# Variants of a minibinder against RusA

The target is crossover junction endodeoxyribonuclease RusA.

Target sequence: MQILTLPFPPSVNGYWRHPSKGQLAGRHLISEKGRQYRRAVADFVALHRIGRVTGRLSVSIEVFPPDRRKRDLDNLPKGVLDSLAHAGVIADDGDIDSLLIERKGIHKGGMVRVFVATLPGENNGAPEHC

Starting binder: GREAAERLISVFNRGASYDEFRAALRAFLRSLKNKPVDEIYQTLFGAKFQARDLREELERAKGDREASARIQRQIDEVKRDFSELVREEAQ

Predicted structure:
């Protein structure tokens, strides 16, 4: 299991930019906020030598907002998970079979604590071949 | 030390770039002894992102005096909290 203490992320709308759907429809540009967040996460992963977690994943995110402004809780995981994938902690957020996110108390500056673990072999699905 | 703490506070208060803030923060953390450096790092970096977001909101609210005043008060509170935390950790 890997445990990461990360800065409070931008919302999904702040993490990605869709400058205009006109000529570039479908292109998902990471914003400057998203690039800075990715960079901050990559720095922490490298500094703490956070290893890759493989297999089917369980991810828990404890959210400590910086203030009492209303925020939709489900707008926060995408930037966190994208940044973890880019930092090499997970291969893809599509490998997550269990995701828990919970709002906790206020923390000056904001923070998230992320728990990433491999789920036990759950698969009773038939072998895809033999 | 106190000098690294005040430099970090100054860098934060003027809204310096990501790279300038990061450098000042790392210098401050190197000046600390027997402190939970990782937790301090994350908290102070979180405040930098919060302040950046508020400053961008302030820019977008240009022309709306009540919204601008409200957002400025939030920025001032973040700056006060940042300064208090940095000075507390520098002790």
């Amino acid at each position: 299991m890997q445990i990461l203490t990360l800065p409070f992320p931008p919302s999904v709308n702040g993490y990605w930019r869709h400058p205009s759907k006109g000529q570039l429809a479908g292109r998902h540009l990471i914003s400057e906020k998203g690039r800075q967040y990715r960079r901050a996460v990559a720095d922490f992963v490298a500094l703490h030598r956070i290893g890759r977690v493989t297999g089917r994943l369980s991810v828990s995110i404890e959210v400590f907002p910086p203030d009492r402004r209303k925020r939709d809780l489900d707008n926060l995981p995408k930037g966190v998970l994208d940044s973890l994938a880019h930092a090499g902690v997970i291969a893809d957020d599509g490998d997550i079979d269990s995701l828990l996110i919970e709002r906790k108390g206020i923390h000056k500056g904001g923070m998230v604590r992320v728990f990433v673990a491999t789920l036990p072999g759950e698969n009773n699905g038939a072998p895809e071949h033999c | 030390g106190r000098e690294a703490a005040e430099r970090l506070i100054s860098v934060f208060n003027r809204g310096a770039s990501y790279d300038e803030f990061r450098a000042a923060l790392r210098a401050f953390l190197r000046s600390l002894k027997n402190k939970p450096v990782d937790e301090i790092y994350q908290t102070l970096f979180g405040a930098k992102f919060q302040a950046r977001d508020l400053r961008e909101e302030l820019e977008r609210a240009k022309g709306d005096r009540e919204a601008s005043a409200r957002i400025q008060r939030q920025i001032d509170e973040v700056k006060r909290d940042f300064s208090e935390l940095v000075r507390e950790e520098a002790q």

All structures and changes in binding described here are computed predictions, not measurements.

## Step 1: F49S + R52Y + D81E

In the starting binder, the first baseline, F49 on helix 3 rests against target P7, Q36 and A40. Binder R52 contacts target K33 and Q36, while D81 on helix 4 pairs with target K108. In a word, the prediction is worse. No reliable pose emerges, so the cause is uncertain, though serine could hardly replace the ring's packing.

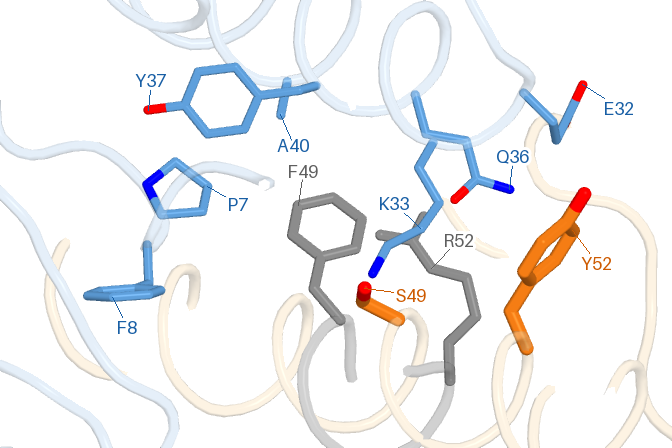
F49S and R52Y near target P7, K33, Q36 and A40, with old side chains gray, new ones orange and target residues blue. Throughout, dashed lines are the polar contacts of just the one model drawn; the discussion ignores those that don't recur across predictions.

## Step 2: A47G + E56D + E57D

On helix 3, A47 shares a backbone hydrogen bond with target G109, while E56 and E57 form salt bridges to target K33 and R69. With these mutations applied, predicted binding is roughly maintained. The backbone bond disappears, but both shorter acids keep their partners, suggesting some latitude in length. The baseline stands.

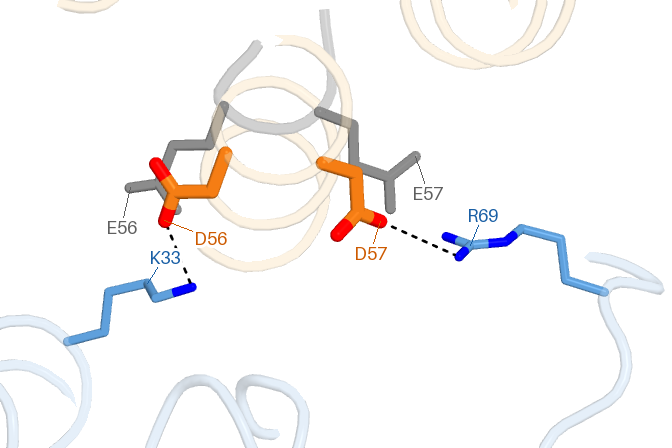
E56D and E57D with target K33 and R69.

## Step 3: Q42A + Q74E

Binder Q42, on helix 3, hydrogen-bonds to the target's T5 backbone and touches its L6, P7 and F44. Q74, on helix 4, grazes target R69. For this binder, the pair is predicted to help binding greatly, and it enters the baseline.

A42 still fits against target T5, L6 and P7, and binder D38, Y41 and F45 gain contacts, perhaps because a smaller side chain lets the helix settle. E74 forms a salt bridge to target R69, despite lying near the target's acidic D67. Either mutation could supply the gain.

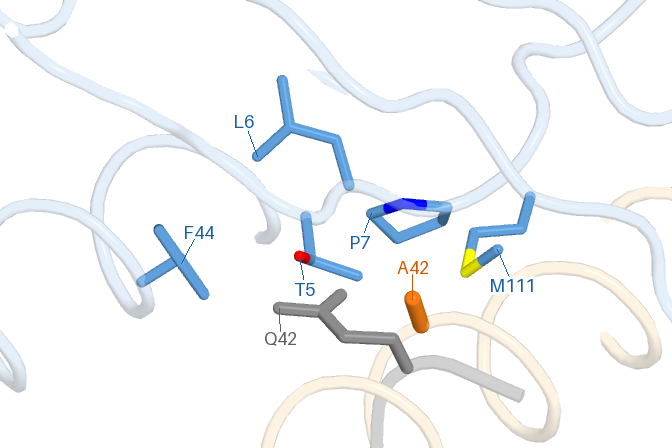
Q42A beside target T5, L6, P7 and F44.

## Step 4: A47G + D53N

Binder A47 bonds to the backbone of target G109. D53, also on helix 3, pairs with target K33 and contacts target P10 and S11. In short, the predicted result is much worse. G47 loses the backbone bond, and N53 offers K33 only a hydrogen bond. Since A47G is tolerated in step 2, the missing charge is the likelier cause.

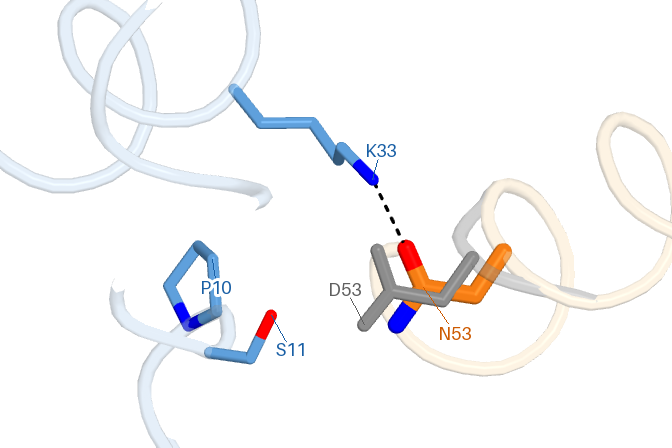
D53N with target P10, S11 and K33.

## Step 5: T43Y + G46H + E74Q

On helix 3, T43 hydrogen-bonds to target H107, and G46 skims target P7, F8 and G109. Binder E74 pairs with target R69. With all three replaced, binding is expected to fall sharply. The complex cannot be modelled reliably; crowding by the new rings and removal of the acid are both plausible causes.

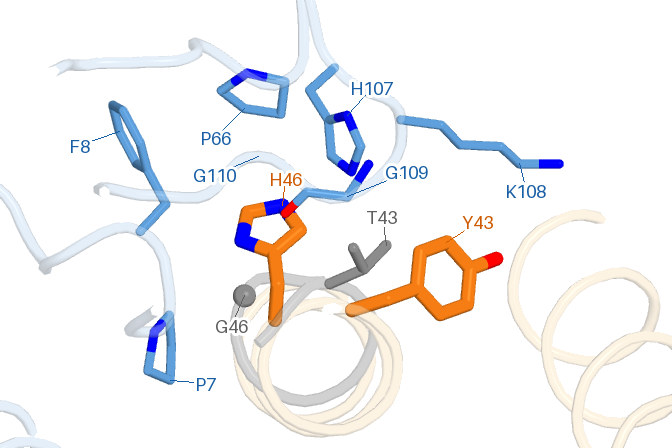
G46H and T43Y near target P7, F8, H107 and G109.

## Step 6: Y18F

Y18, on binder helix 2, lies against target Q36 and R39 and hydrogen-bonds to the target backbone at Q36 and A40. Here Y18F helps predicted binding, and it is carried forward. Phenylalanine keeps the packing without those bonds. The hydroxyl may not have repaid the cost of shedding its water.

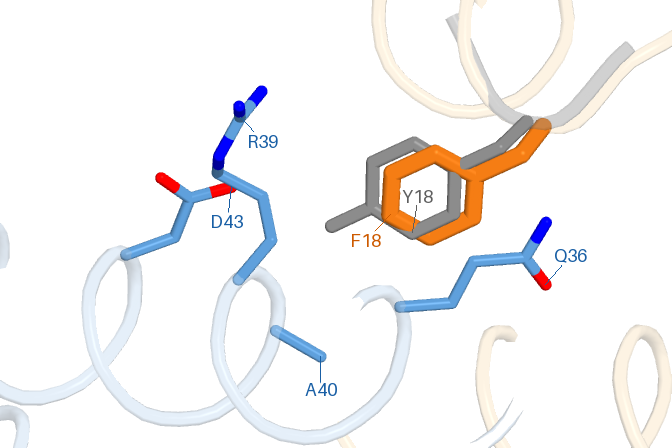
Y18F beside target Q36, R39 and A40.

## Step 7: E39F + F49H + E57W

Along helix 3, E39 touches target H107 and M111, F49 nestles among target P7, Q36, Y37 and A40, and E57 pairs with target R69. The computed verdict is far worse. No dependable pose results, but a more polar ring at 49 and the loss of two acids could each contribute.

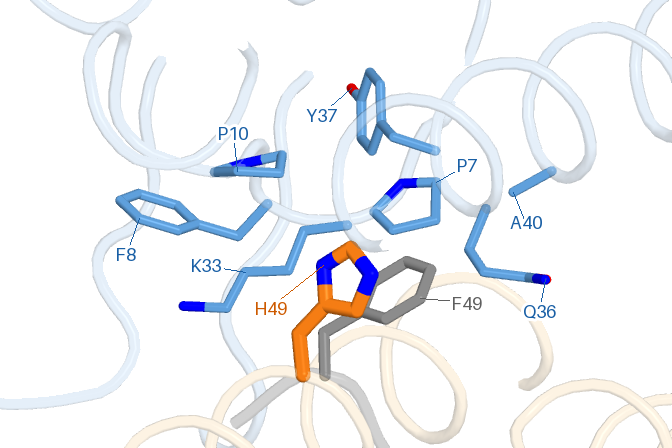
F49H among target P7, Q36, Y37 and A40.

## Step 8: A42M + Q50D + L54R

On helix 3, A42 meets target T5, L6 and P7, Q50 contacts target P66 and D67, and L54 brushes target R69. With these mutations, modelled binding is greatly reduced.

M42 reaches target F44, but D50 trades a hydrogen bond to target D67 for likely repulsion. R54 pairs with that aspartate while approaching the target's positive R69 and R71, and binder R22 loses its salt bridge. Mismatched charges and added bulk may share the blame.

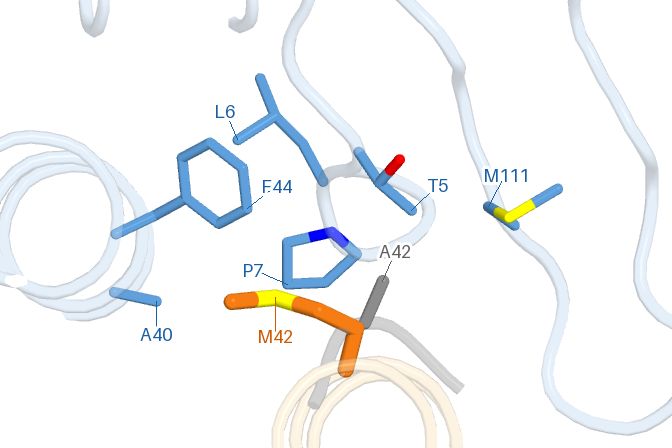
A42M beside target T5, L6, P7 and F44.

## Step 9: F18N + A42L + L54Y

Binder F18 leans on target Q36 and R39, A42 sits against target T5 to P7, and L54 hardly reaches target R69. For this binder, the combination is predicted to hinder binding severely. With no trustworthy pose, lost ring packing at 18 and crowding at 42 remain conjectures.

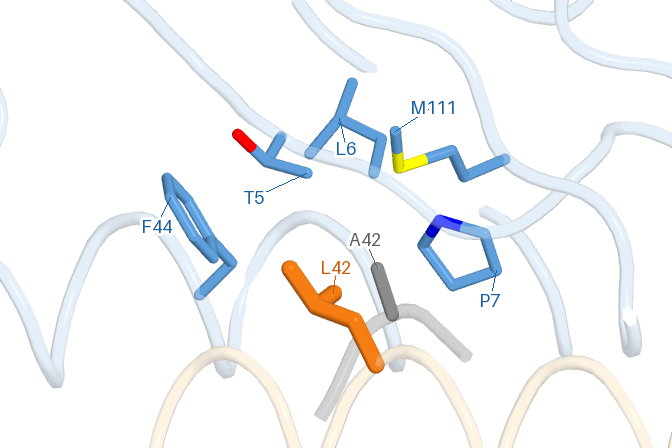
A42L near target T5, L6, P7 and M111.

## Step 10: F18Y + A42Q

This step restores two starting residues, where F18 meets target Q36 and R39 and A42 meets target T5 to P7. Put briefly, the prediction is much worse. Y18 touches only Q36. Q42 regains its bond to T5, but binder Y41 loses its hold on target A40 and F44. The loss exceeds the gain in step 6, which suggests that alanine at 42 matters in its own right.

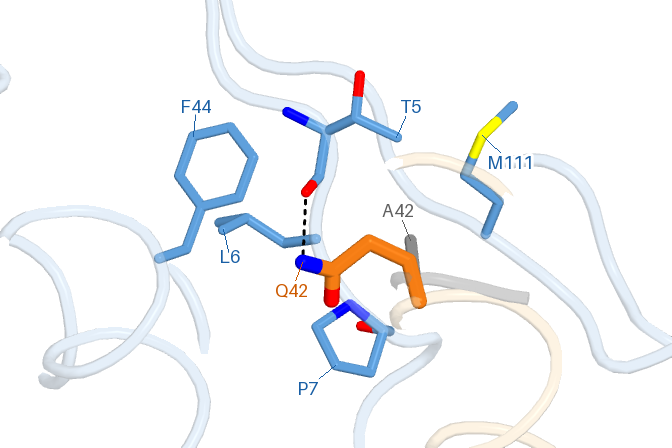
A42Q with target T5, L6, P7 and F44.

## Step 11: F18K + D53K + E74A

Binder F18 lies along target Q36 and R39, while D53 and E74 pair with target K33 and R69. With the three mutations applied, predicted binding drops steeply. The pose is uncertain, but the new lysines would probably face the target's positive R39 and K33, and alanine cannot form a salt bridge.

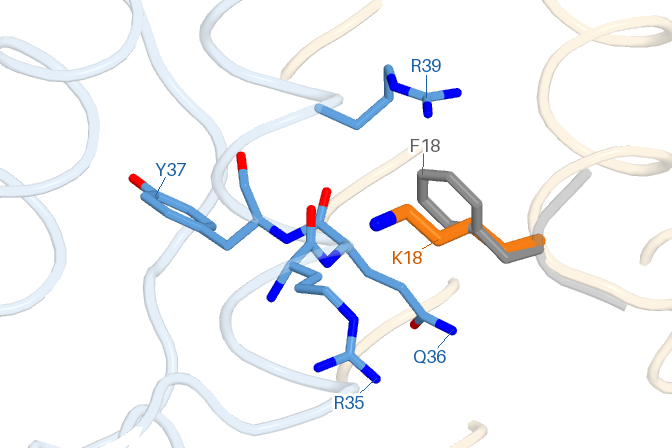
F18K laid onto the baseline's pose, near target R35, Q36 and R39.

## Step 12: R22Y + A47N

R22, on helix 2, forms a salt bridge to target D43 beside target R39, and binder A47 now only grazes target G109. This pair is expected to hinder binding. Y22 hydrogen-bonds to D43, while N47 makes scant contact with target K108 and G109. Giving up the charge pair is a plausible cost.

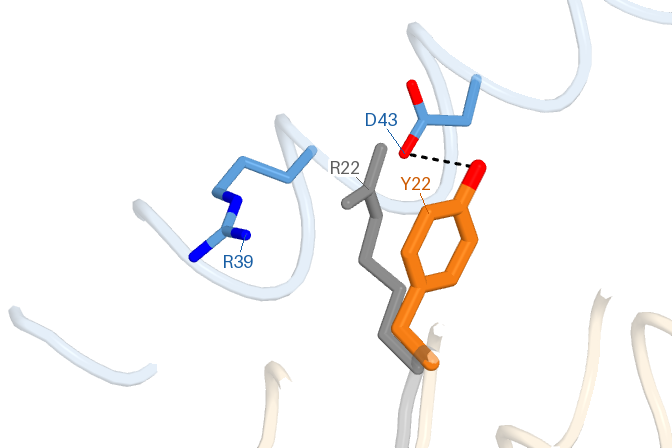
R22Y with target R39 and D43.

## Step 13: V37Y + A42L + F45P

On helix 3, V37 skims target H48, A42 meets target T5 to P7, and F45 covers target P7 and A40. Summed up, the predicted outcome is far worse. Binder Y37 finds no stable partner, L42 exchanges target L6 and P7 for M111, and P45 keeps only P7. Proline probably distorts the helix, and leucine may be too large.

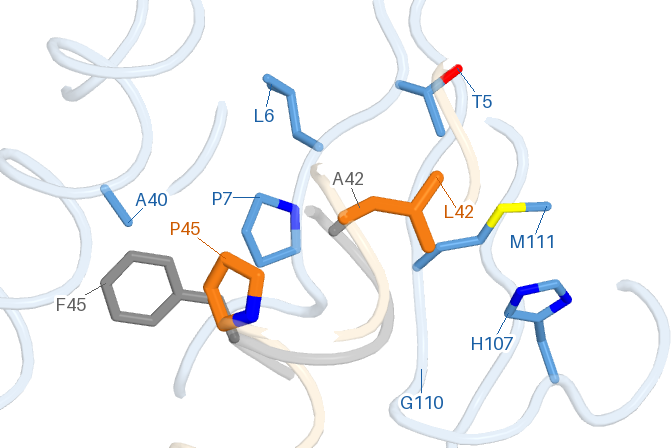
A42L and F45P near target T5, P7, A40 and M111.

## Step 14: A42P + R52N

Binder A42 adjoins target T5 to P7, while R52 lies against target K33 and hydrogen-bonds to target Q36. With both changed, computed binding is reduced. P42 keeps alanine's contacts, N52 bonds only to K33, and binder F49 leaves target P7. Helix strain or the shorter reach at 52 could be responsible.

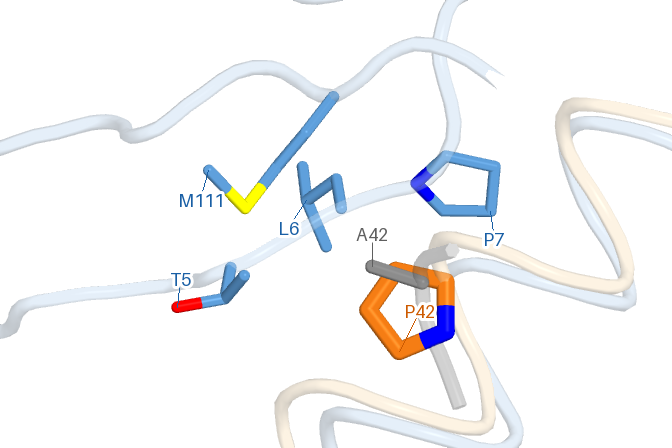
A42P beside target T5, L6 and P7.

## Step 15: D38E + A47L + Q50H

Along helix 3, D38 touches target F44, A47 scarcely meets target G109, and Q50 contacts target P66 and D67. For this binder, the trio helps predicted binding, and all three join the baseline.

E38 reaches target H48 as well as F44, L47 packs against target K108 and G109, and H50 preserves glutamine's contacts. The longer side chains at 38 and 47 may fill unused space, although neither is tested alone.

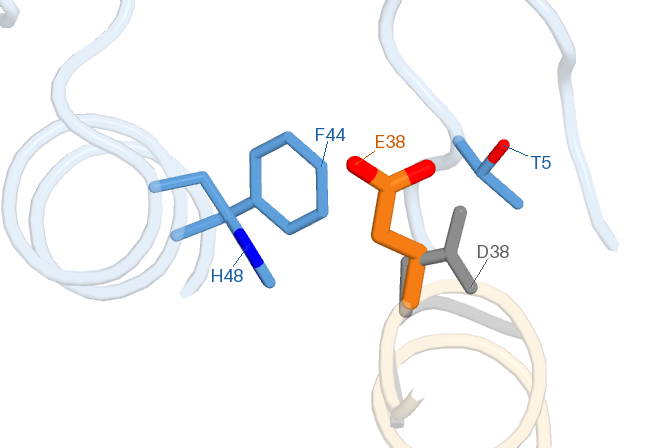
D38E with target T5, F44 and H48.

## Step 16: F45M + R52V

Binder F45 covers target P7 and A40, and R52 contacts target K33 and Q36. The prediction, in brief, is much worse. M45 loses A40, and V52 loses the hydrogen bond to Q36. Both replacements seem to span their sites less well, and valine also suits helices poorly.

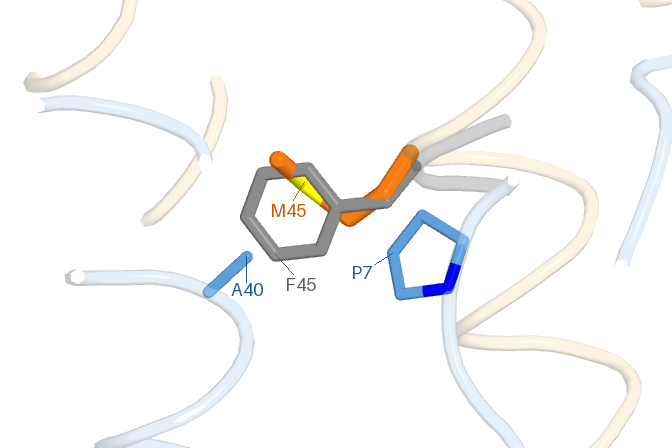
F45M with target P7 and A40.

## Step 17: R22K + Y41L

Binder R22 pairs with target D43. Y41, on helix 3, rests on target F44 and hydrogen-bonds to the target's A40 backbone. With this pair applied, predicted binding is about the same. K22 keeps the salt bridge and L41 the F44 contact, suggesting that charge and packing matter more here than the hydrogen bond. The baseline is retained.

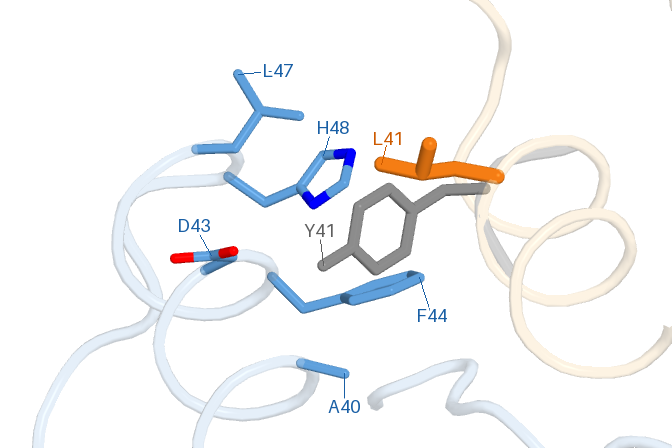
Y41L near target A40, D43 and F44.

## What the target wants

The best design comes from step 15 and carries Y18F + D38E + Q42A + A47L + Q50H + Q74E. It is predicted to bind far better than the start, with a confidently modelled interface.

Final binder: GREAAERLISVFNRGASFDEFRAALRAFLRSLKNKPVEEIYATLFGLKFHARDLREELERAKGDREASARIQREIDEVKRDFSELVREEAQ

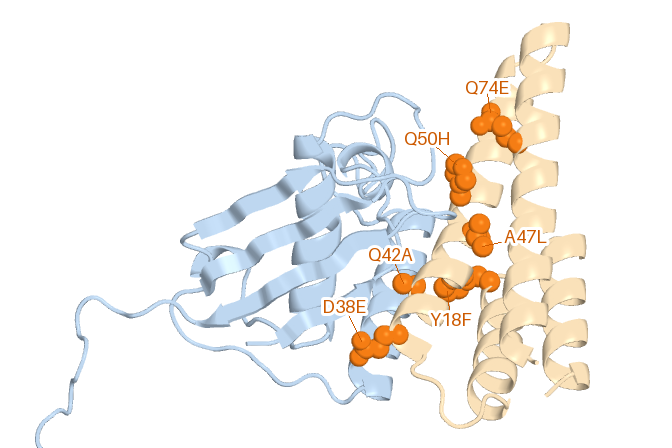
The final complex, with the target pale blue, the binder pale orange and side chains that differ from the start as orange spheres.

The predictions favor an interface carried by binder helix 3, with a small alanine at 42 and phenylalanines at 45 and 49 around target P7. At the edges, they favor glutamate at 38 reaching target F44 and H48, together with leucine at 47 against target K108 and G109 and a hydrogen-bonding residue at 50 for target D67. Binder position 41 appears to accept tyrosine or leucine against F44. On helix 2, phenylalanine at 18 is the only preference isolated by a single mutation; the others are inferred from combinations.

Around this core, the models favor complementary charges: acids at 53 and 56 for target K33, at 57 and 74 for target R69 and at 81 for target K108, plus a base at 22 for target D43. They disfavor combinations that add bulk at 42, 43 or 46, put proline in helix 3, replace the phenylalanines or R52, remove the charge at 22 or 53, or set an acid at 50 against target D67.